# Designing a minibinder for a methyl-accepting chemotaxis protein

The target is a bacterial methyl-accepting chemotaxis protein from Pseudomonadota, possibly just one domain of it. Its site is a long helical surface, with a hydrophobic strip bordered by polar and charged residues.

Target sequence: MERDVLEANRVSNEASQSMAEIRSSSEQISQIVASIDELSFQTNLLALNAAVEAARAGELGKGFAVVATEVRNLSQRCAREASQIRELINQNMDKIGEGVARVTASGTALKAAAENTGRMKQYVSDIARAANEQSLGVSQVHQAL

Starting three-helix binder: SVSAAREFYQEFLDELIELIEEAMEEVDEDDDDEDDDEDGEGREEIKSVLKTLIKLLKALKENPNDKEIMKMIIQQMKKLIEIFKSL

Here is the predicted structure of the unmutated complex.
Amino acid sequence: MERDVLEANRVSNEASQSMAEIRSSSEQISQIVASIDELSFQTNLLALNAAVEAARAGELGKGFAVVATEVRNLSQRCAREASQIRELINQNMDKIGEGVARVTASGTALKAAAENTGRMKQYVSDIARAANEQSLGVSQVHQAL
Amino acid sequence: SVSAAREFYQEFLDELIELIEEAMEEVDEDDDDEDDDEDGEGREEIKSVLKTLIKLLKALKENPNDKEIMKMIIQQMKKLIEIFKSL
Repeated sequence: MERDVLEANRVSNEASQSMAEIRSSSEQISQIVASIDELSFQTNLLALNAAVEAARAGELGKGFAVVATEVRNLSQRCAREASQIRELINQNMDKIGEGVARVTASGTALKAAAENTGRMKQYVSDIARAANEQSLGVSQVHQAL
Repeated sequence: SVSAAREFYQEFLDELIELIEEAMEEVDEDDDDEDDDEDGEGREEIKSVLKTLIKLLKALKENPNDKEIMKMIIQQMKKLIEIFKSL
């Protein structure tokens, strides 16, 4: 009984640590995605402007306008992929939150079980002490007779 | 994974660098049609900005979390647009 509670508490603590590590990793990925979003958004707007101004410049800008359009297409693709990654990270963070709540509830229940086990050990000790006193008293009565 | 997200970012930066190198080649191809020295200065300014962009993008690959490098890249892109507007 007590050994099973201690093992369950150890596993609960390990689960909590694993969730903290997954949260930290998810936050790092979120920061990377935020950087990709910022660069992609600015590059997309600037590539559009660059393509327009290059086309206005005529023959001087003709080849550059083609490259600017390719940069814009790259930025749009990258922004879409980053958005998909961000959505998955948000879903993972929600699941981590639910897991942390469940592990916390389990830890609370295990703490209560450990406290009840401790009280039970004290009751058994008290009963054993009382039984020993009764045994001694019976022995003393027997000798008086 | 964090590793996969970093690889995705590195590939995006590599593709940007390749396109900017193509843009630099395009600027070189047009210098024989005009006798105007002002257009020559514009081309050299564009080349200088593109070279700086390549260096900054490579630096960002080495330091992906550096927001100052990101700001410098955006500033160079804006400068490039202003150069084209002045042509």

Every structure here, and every gain, loss or tie, is computed rather than measured. Each design makes swaps in the template, the best binder so far, and replaces it only if predicted to bind better. Swapped residues belong to the binder, and the partners they touch to the target.

## E15H, L19A and L87W

E15 forms a salt bridge with R77, L19 rests against E70, V71 and L74, and L87 meets L60. What happens when all three change?

The design is a far poorer predicted binder. H15 touches L74 but lacks the bridge, while A19 and W87 only graze the target. Lost charge pairing and hydrophobic bulk probably both matter.

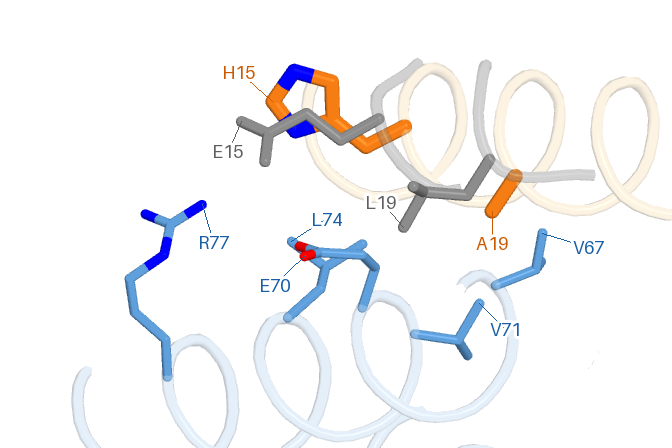
L19A and E15H near target V71, L74 and R77, with old side chains gray, new ones orange and target residues blue. Here and below, any dashes link polar atoms that lie close in one sampled model; the description keeps to bonds found in a majority of the models.

## F8N, E15Y and M70H

F8 lies among I36, C78, E81 and I85, E15 pairs with R77, and M70 touches S35 and L39. How do these replacements fare?

Predicted binding is far worse, and no reliable complex emerges. Small, polar asparagine plausibly suits the hydrophobic patch poorly, though the other swaps may contribute.

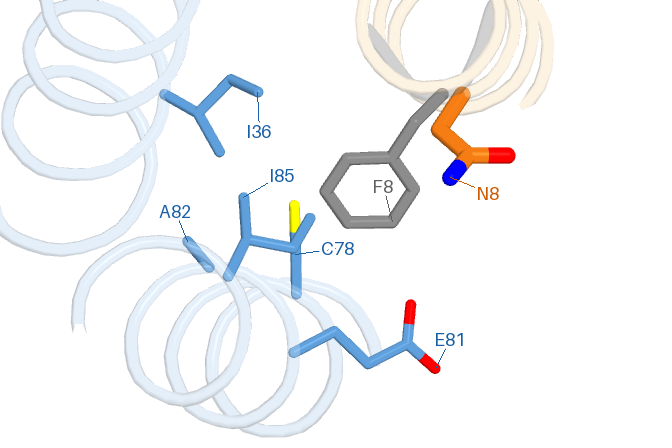
F8N, overlaid on the template's pose, near target I36, C78 and I85.

## F12Y, L80M and L87K

F12 contacts L39, L74 and C78, L80 contacts F64, and L87 contacts L60. What do an added hydroxyl and more flexible side chains do?

Predicted binding is about unchanged. Y12 adds a hydrogen bond to S75, while M80 and K87 keep the old partners, apparently preserving the fit.

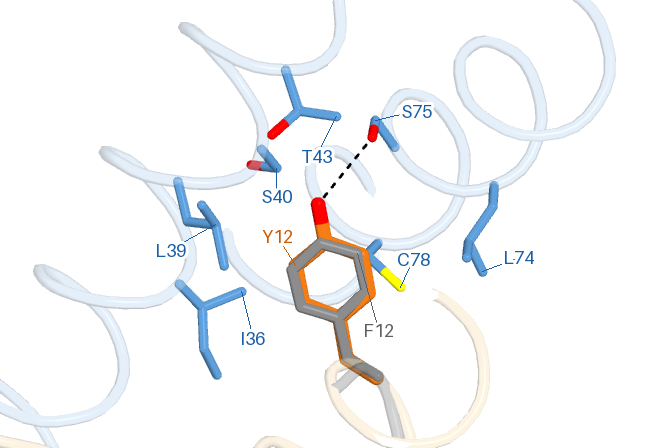
F12Y with target L39, L74, S75 and C78.

## R6N, F8W and A23G

R6 brushes Q28 and I32, F8 sits between I36 and I85, and A23 touches F64 and V67. What follows from one larger side chain and two smaller ones?

This is a better predicted binder and becomes the template. W8 additionally reaches V33 and A82 and hydrogen-bonds to E81, while N6 and G23 make only faint contact. The larger ring may help, but no swap is tested alone.

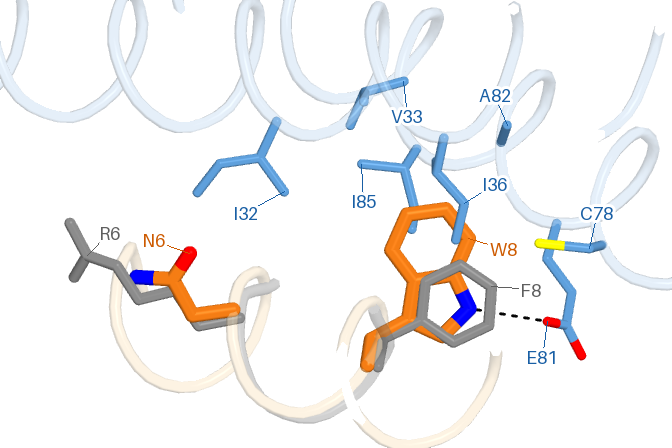
F8W and R6N with target I32, V33, E81 and A82.

## A5R, F12Y and L19Q

A5 nestles against I29 and I32, F12 against I36, L39, L74 and C78, and L19 against E70, V71 and L74. How does added polarity fare here?

The design is predicted to bind far worse, without a dependable placement. Since Y12 was tolerated earlier, bulky R5 or polar Q19 facing hydrophobic residues seems the likelier cause.

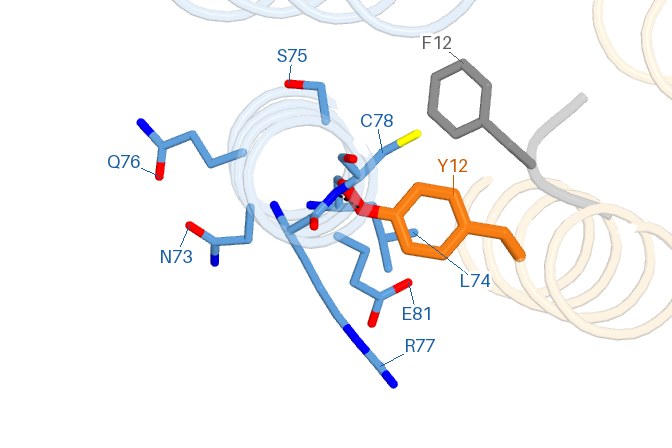
F12Y near target L74, S75 and C78.

## V2I, I46T and M77E

V2 touches S25, Q28 and I29, I46 skims L60, and M77 lies against T43 and L46. What is the effect of these swaps?

The result is a much poorer predicted binder. I2 keeps its partners and T46 has no steady one. E77 hydrogen-bonds to T43, but placing a charge against the target's L46 probably costs more than that returns.

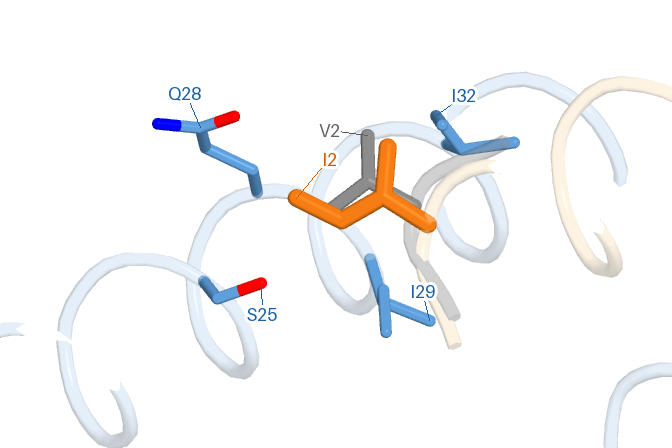
V2I with target S25, Q28 and I29.

## Y9G, P64L and N65T

Y9 covers I32, S35 and I36, while loop residues P64 and N65 graze S35. What happens when the ring goes and the loop changes?

The design is predicted to bind better and becomes the template. G9 makes little contact, but L64 meets I36 and hydrogen-bonds through its backbone to S35, and T65 reaches Q31 and I32. Removing tyrosine may let the loop settle closer, although the three swaps share the credit.

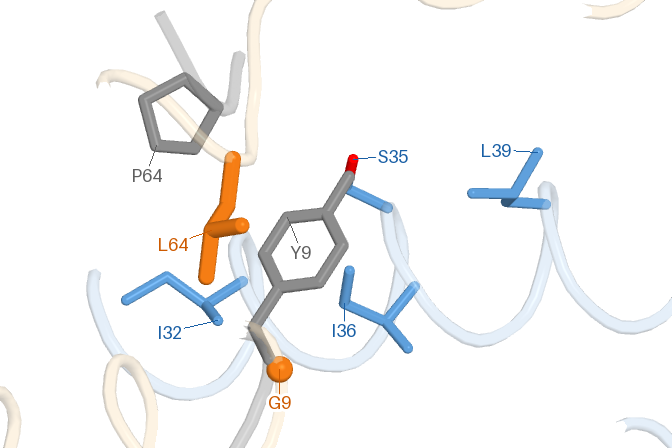
Y9G and P64L with target I32, S35 and I36.

## G9I, L16R and K67P

G9 skims I36, L16 touches V71, and K67 has no regular partner. How does this combination do?

Predicted binding is far worse, with no convincing arrangement of the chains. I9 could crowd the loop, R16 could bury a charge, and P67 could disturb the third helix.

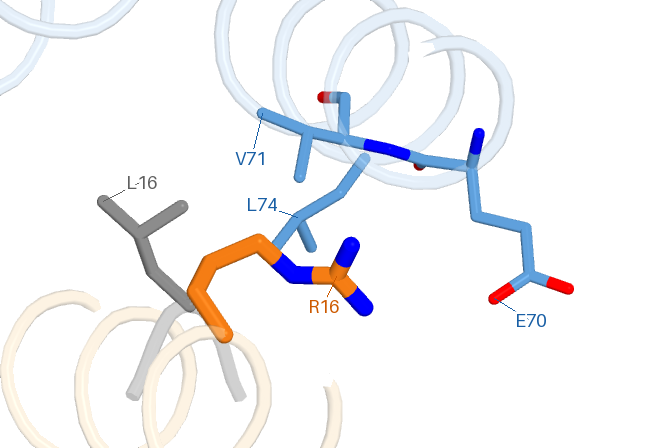
L16R, overlaid on the template's pose, near target V71 and L74.

## S1Q, L19Y and M70S

S1 brushes I29, L19 meets E70, V71 and L74, and M70 touches S35, E38 and L39. Do these size changes matter?

The prediction hardly moves. Q1 stays peripheral and Y19 keeps leucine's partners. S70 loses steady contact, suggesting that methionine is dispensable there.

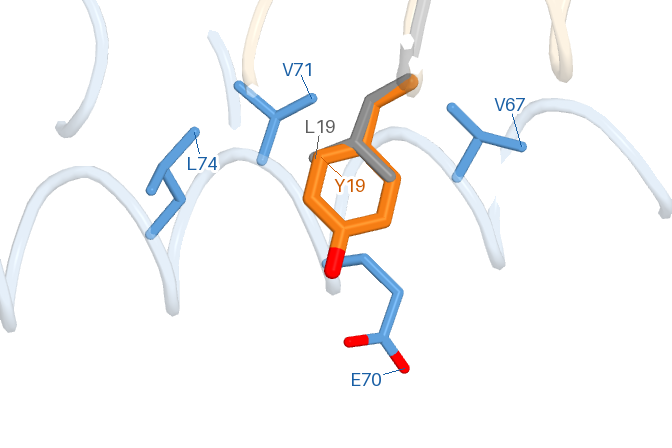
L19Y with target E70, V71 and L74.

## L13P, D30S and M70I

L13 lightly touches L39, D30 skims E59 and L60, and M70 meets S35, E38 and L39. What do their replacements bring?

They give a far poorer predicted binder whose placement is uncertain. Proline lacks the backbone hydrogen that a helix needs, so P13 is the leading suspect.

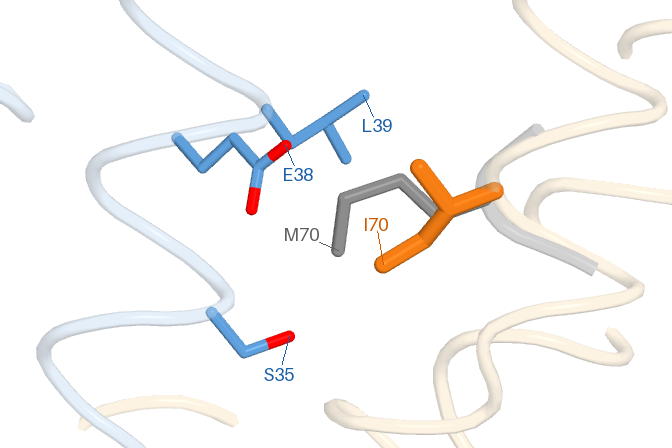
M70I, overlaid on the template's pose, near target S35, E38 and L39.

## N6A, E22A and M77F

N6 grazes I32, E22 sits near the like charge of E70, and M77 contacts T43 and L46. What comes of making them all nonpolar?

Predicted binding stays level. A6 and A22 make only light contact, so removing the repulsion brings no evident gain. F77 keeps methionine's partners, consistent with a preference for hydrophobic side chains.

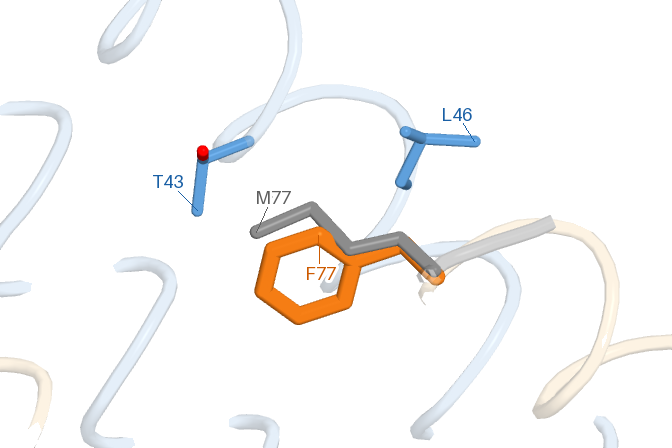
M77F with target T43 and L46.

## E22A, L80P and K85V

E22 neighbors E70, L80 contacts F64, and K85 lies against E53. How does the binder respond?

It is predicted to bind much worse, and no trustworthy complex forms. A22 was just tolerated, so P80 probably disrupts the third helix, though V85 may contribute.

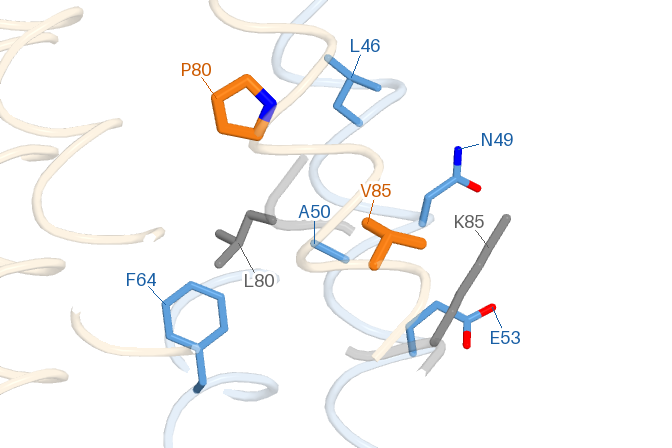
K85V and L80P, overlaid on the template's pose, near target E53 and F64.

## S1A, E15Y and G23L

S1 skims I29, E15 bridges to R77, and G23 brushes F64 and V67. What does more hydrophobic surface do?

The design is a poorer predicted binder. A1 remains peripheral and L23 rests against F64 and V67, but Y15 retains only L74. The missing salt bridge is a plausible cause, as is crowding by L23.

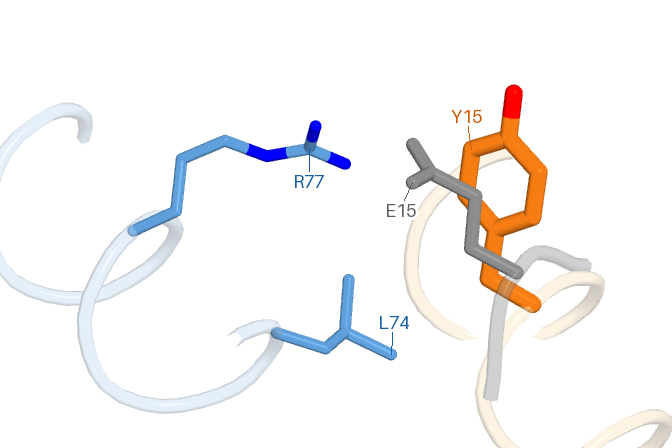
E15Y with target L74 and R77.

## W8F, K47I and M70K

W8 spans V33 to I85 and hydrogen-bonds to E81, K47 has no steady partner, and M70 touches S35, E38 and L39. What do these swaps yield?

The predictions are roughly tied. F8 loses V33 and the hydrogen bond, and I47 still lacks a partner. K70 bonds to S35 and forms a salt bridge with E38, which might compensate.

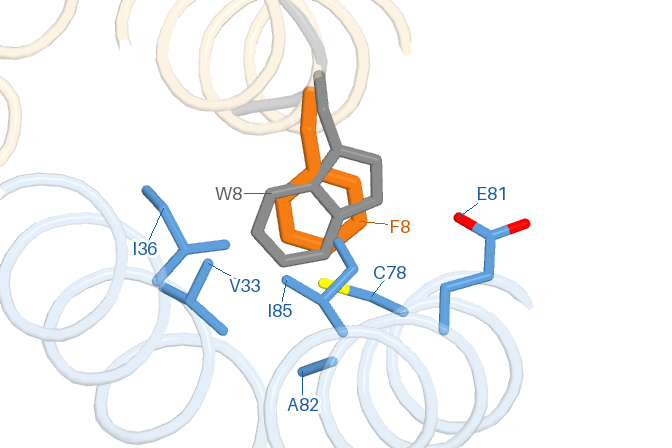
W8F with target V33, I36, E81 and I85.

## L19F, I46L and F84L

L19 meets E70, V71 and L74, I46 grazes L60, and F84 contacts E53, A54 and F64. Does the choice of hydrophobic residue matter?

Predicted binding is much the same. F19 keeps its partners, L46 has no steady one, and L84 trades A54 for A50. Hydrophobic bulk seems more important than exact shape.

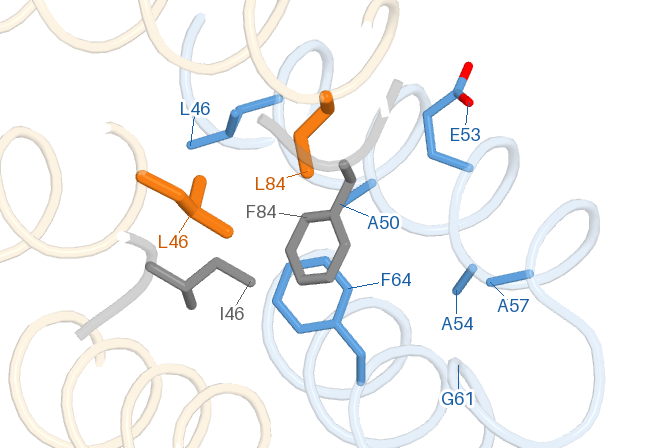
F84L and I46L near target A50, E53 and F64.

## W8F, D30E and L80V

W8 fills the patch by V33 and E81, D30 skims E59 and L60, and L80 touches F64. What do these conservative swaps do?

The design is a comparable predicted binder. E30 remains marginal and V80 still reaches F64. F8 again lacks the hydrogen bond, now without K70 to compensate, so tryptophan appears optional in this template.

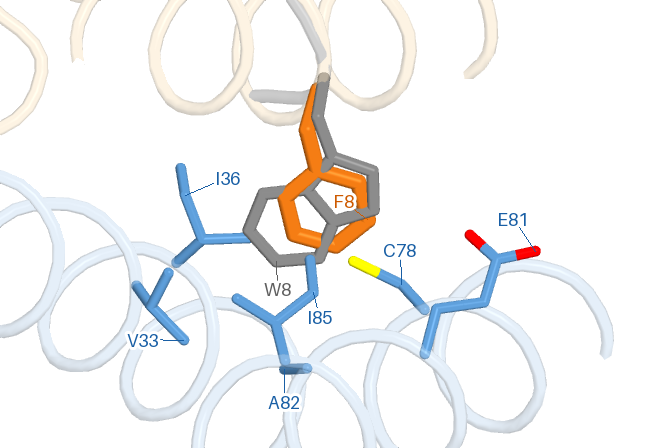
W8F with target I36, C78, E81 and I85.

## E22K, I46V and M70Y

E22 lies near E70, I46 brushes L60, and M70 meets S35, E38 and L39. How does a set with a charge reversal fare?

Predicted binding holds steady. K22 forms a salt bridge with E70, V46 has no regular partner, and Y70 touches E38 and L39. Exposure to water may limit the new bridge's value.

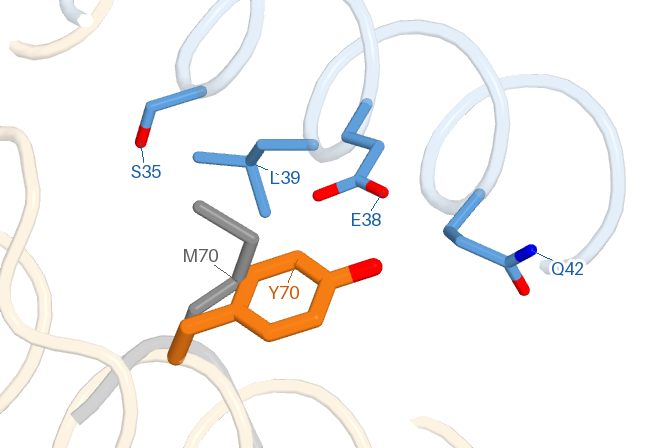
M70Y with target S35, E38 and L39.

## E26D, L60F and L64I

E26 touches G63, the binder's L60 grazes L39, and L64 contacts S35 and I36. What changes when they are swapped?

Very little changes in predicted binding. D26 makes lighter contact and F60 leans on L39. I64 preserves both the I36 contact and the backbone bond to S35, which probably explains its tolerance.

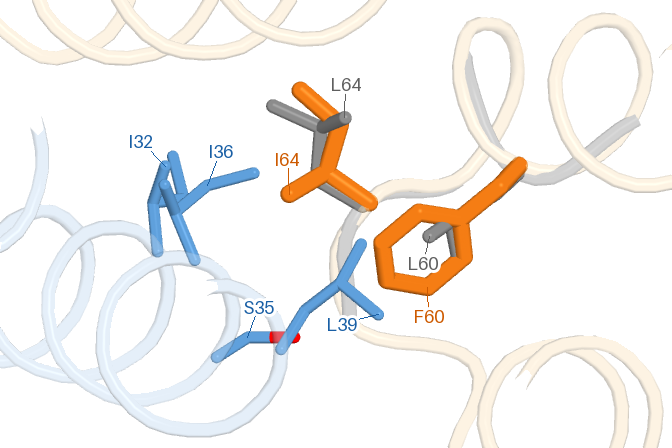
L64I and L60F with target S35, I36 and L39.

## The resulting binder

The best design carries R6N, F8W, Y9G, A23G, P64L and N65T. It is a far better predicted binder than the start, with a confidently modelled interface.

Final sequence: SVSAANEWGQEFLDELIELIEEGMEEVDEDDDDEDDDEDGEGREEIKSVLKTLIKLLKALKENLTDKEIMKMIIQQMKKLIEIFKSL

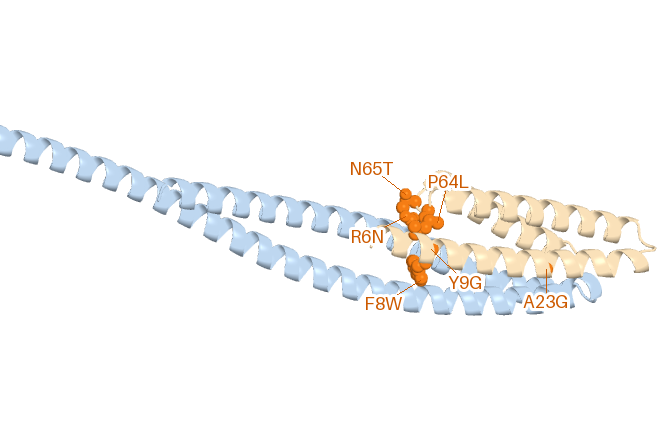
The final complex, target pale blue and binder pale orange, with changed side chains as orange spheres.

## What this target wants

The predictions favor hydrophobic coverage along the target's strip. That means an aromatic at binder position 8 against I36, C78 and I85, and another at 12 against L39 and L74. It also means leucine or an aromatic at 19 beside V71, and hydrophobic side chains at 77, 80 and 84 facing L46 and F64.

They also favor keeping E15 paired with the target's R77, and combining G9 with a loop whose L64 or I64 and T65 reach the target from Q31 to I36. Binder position 22 accepts varied chemistry, as does 70 in several designs, and extra polar bonds there bring no clear predicted gain.

Although the swaps were only tested in groups, the predictions argue against prolines within helices, charges at binder positions 5, 16 and 77, and small or polar aliphatic side chains at 8 and 19.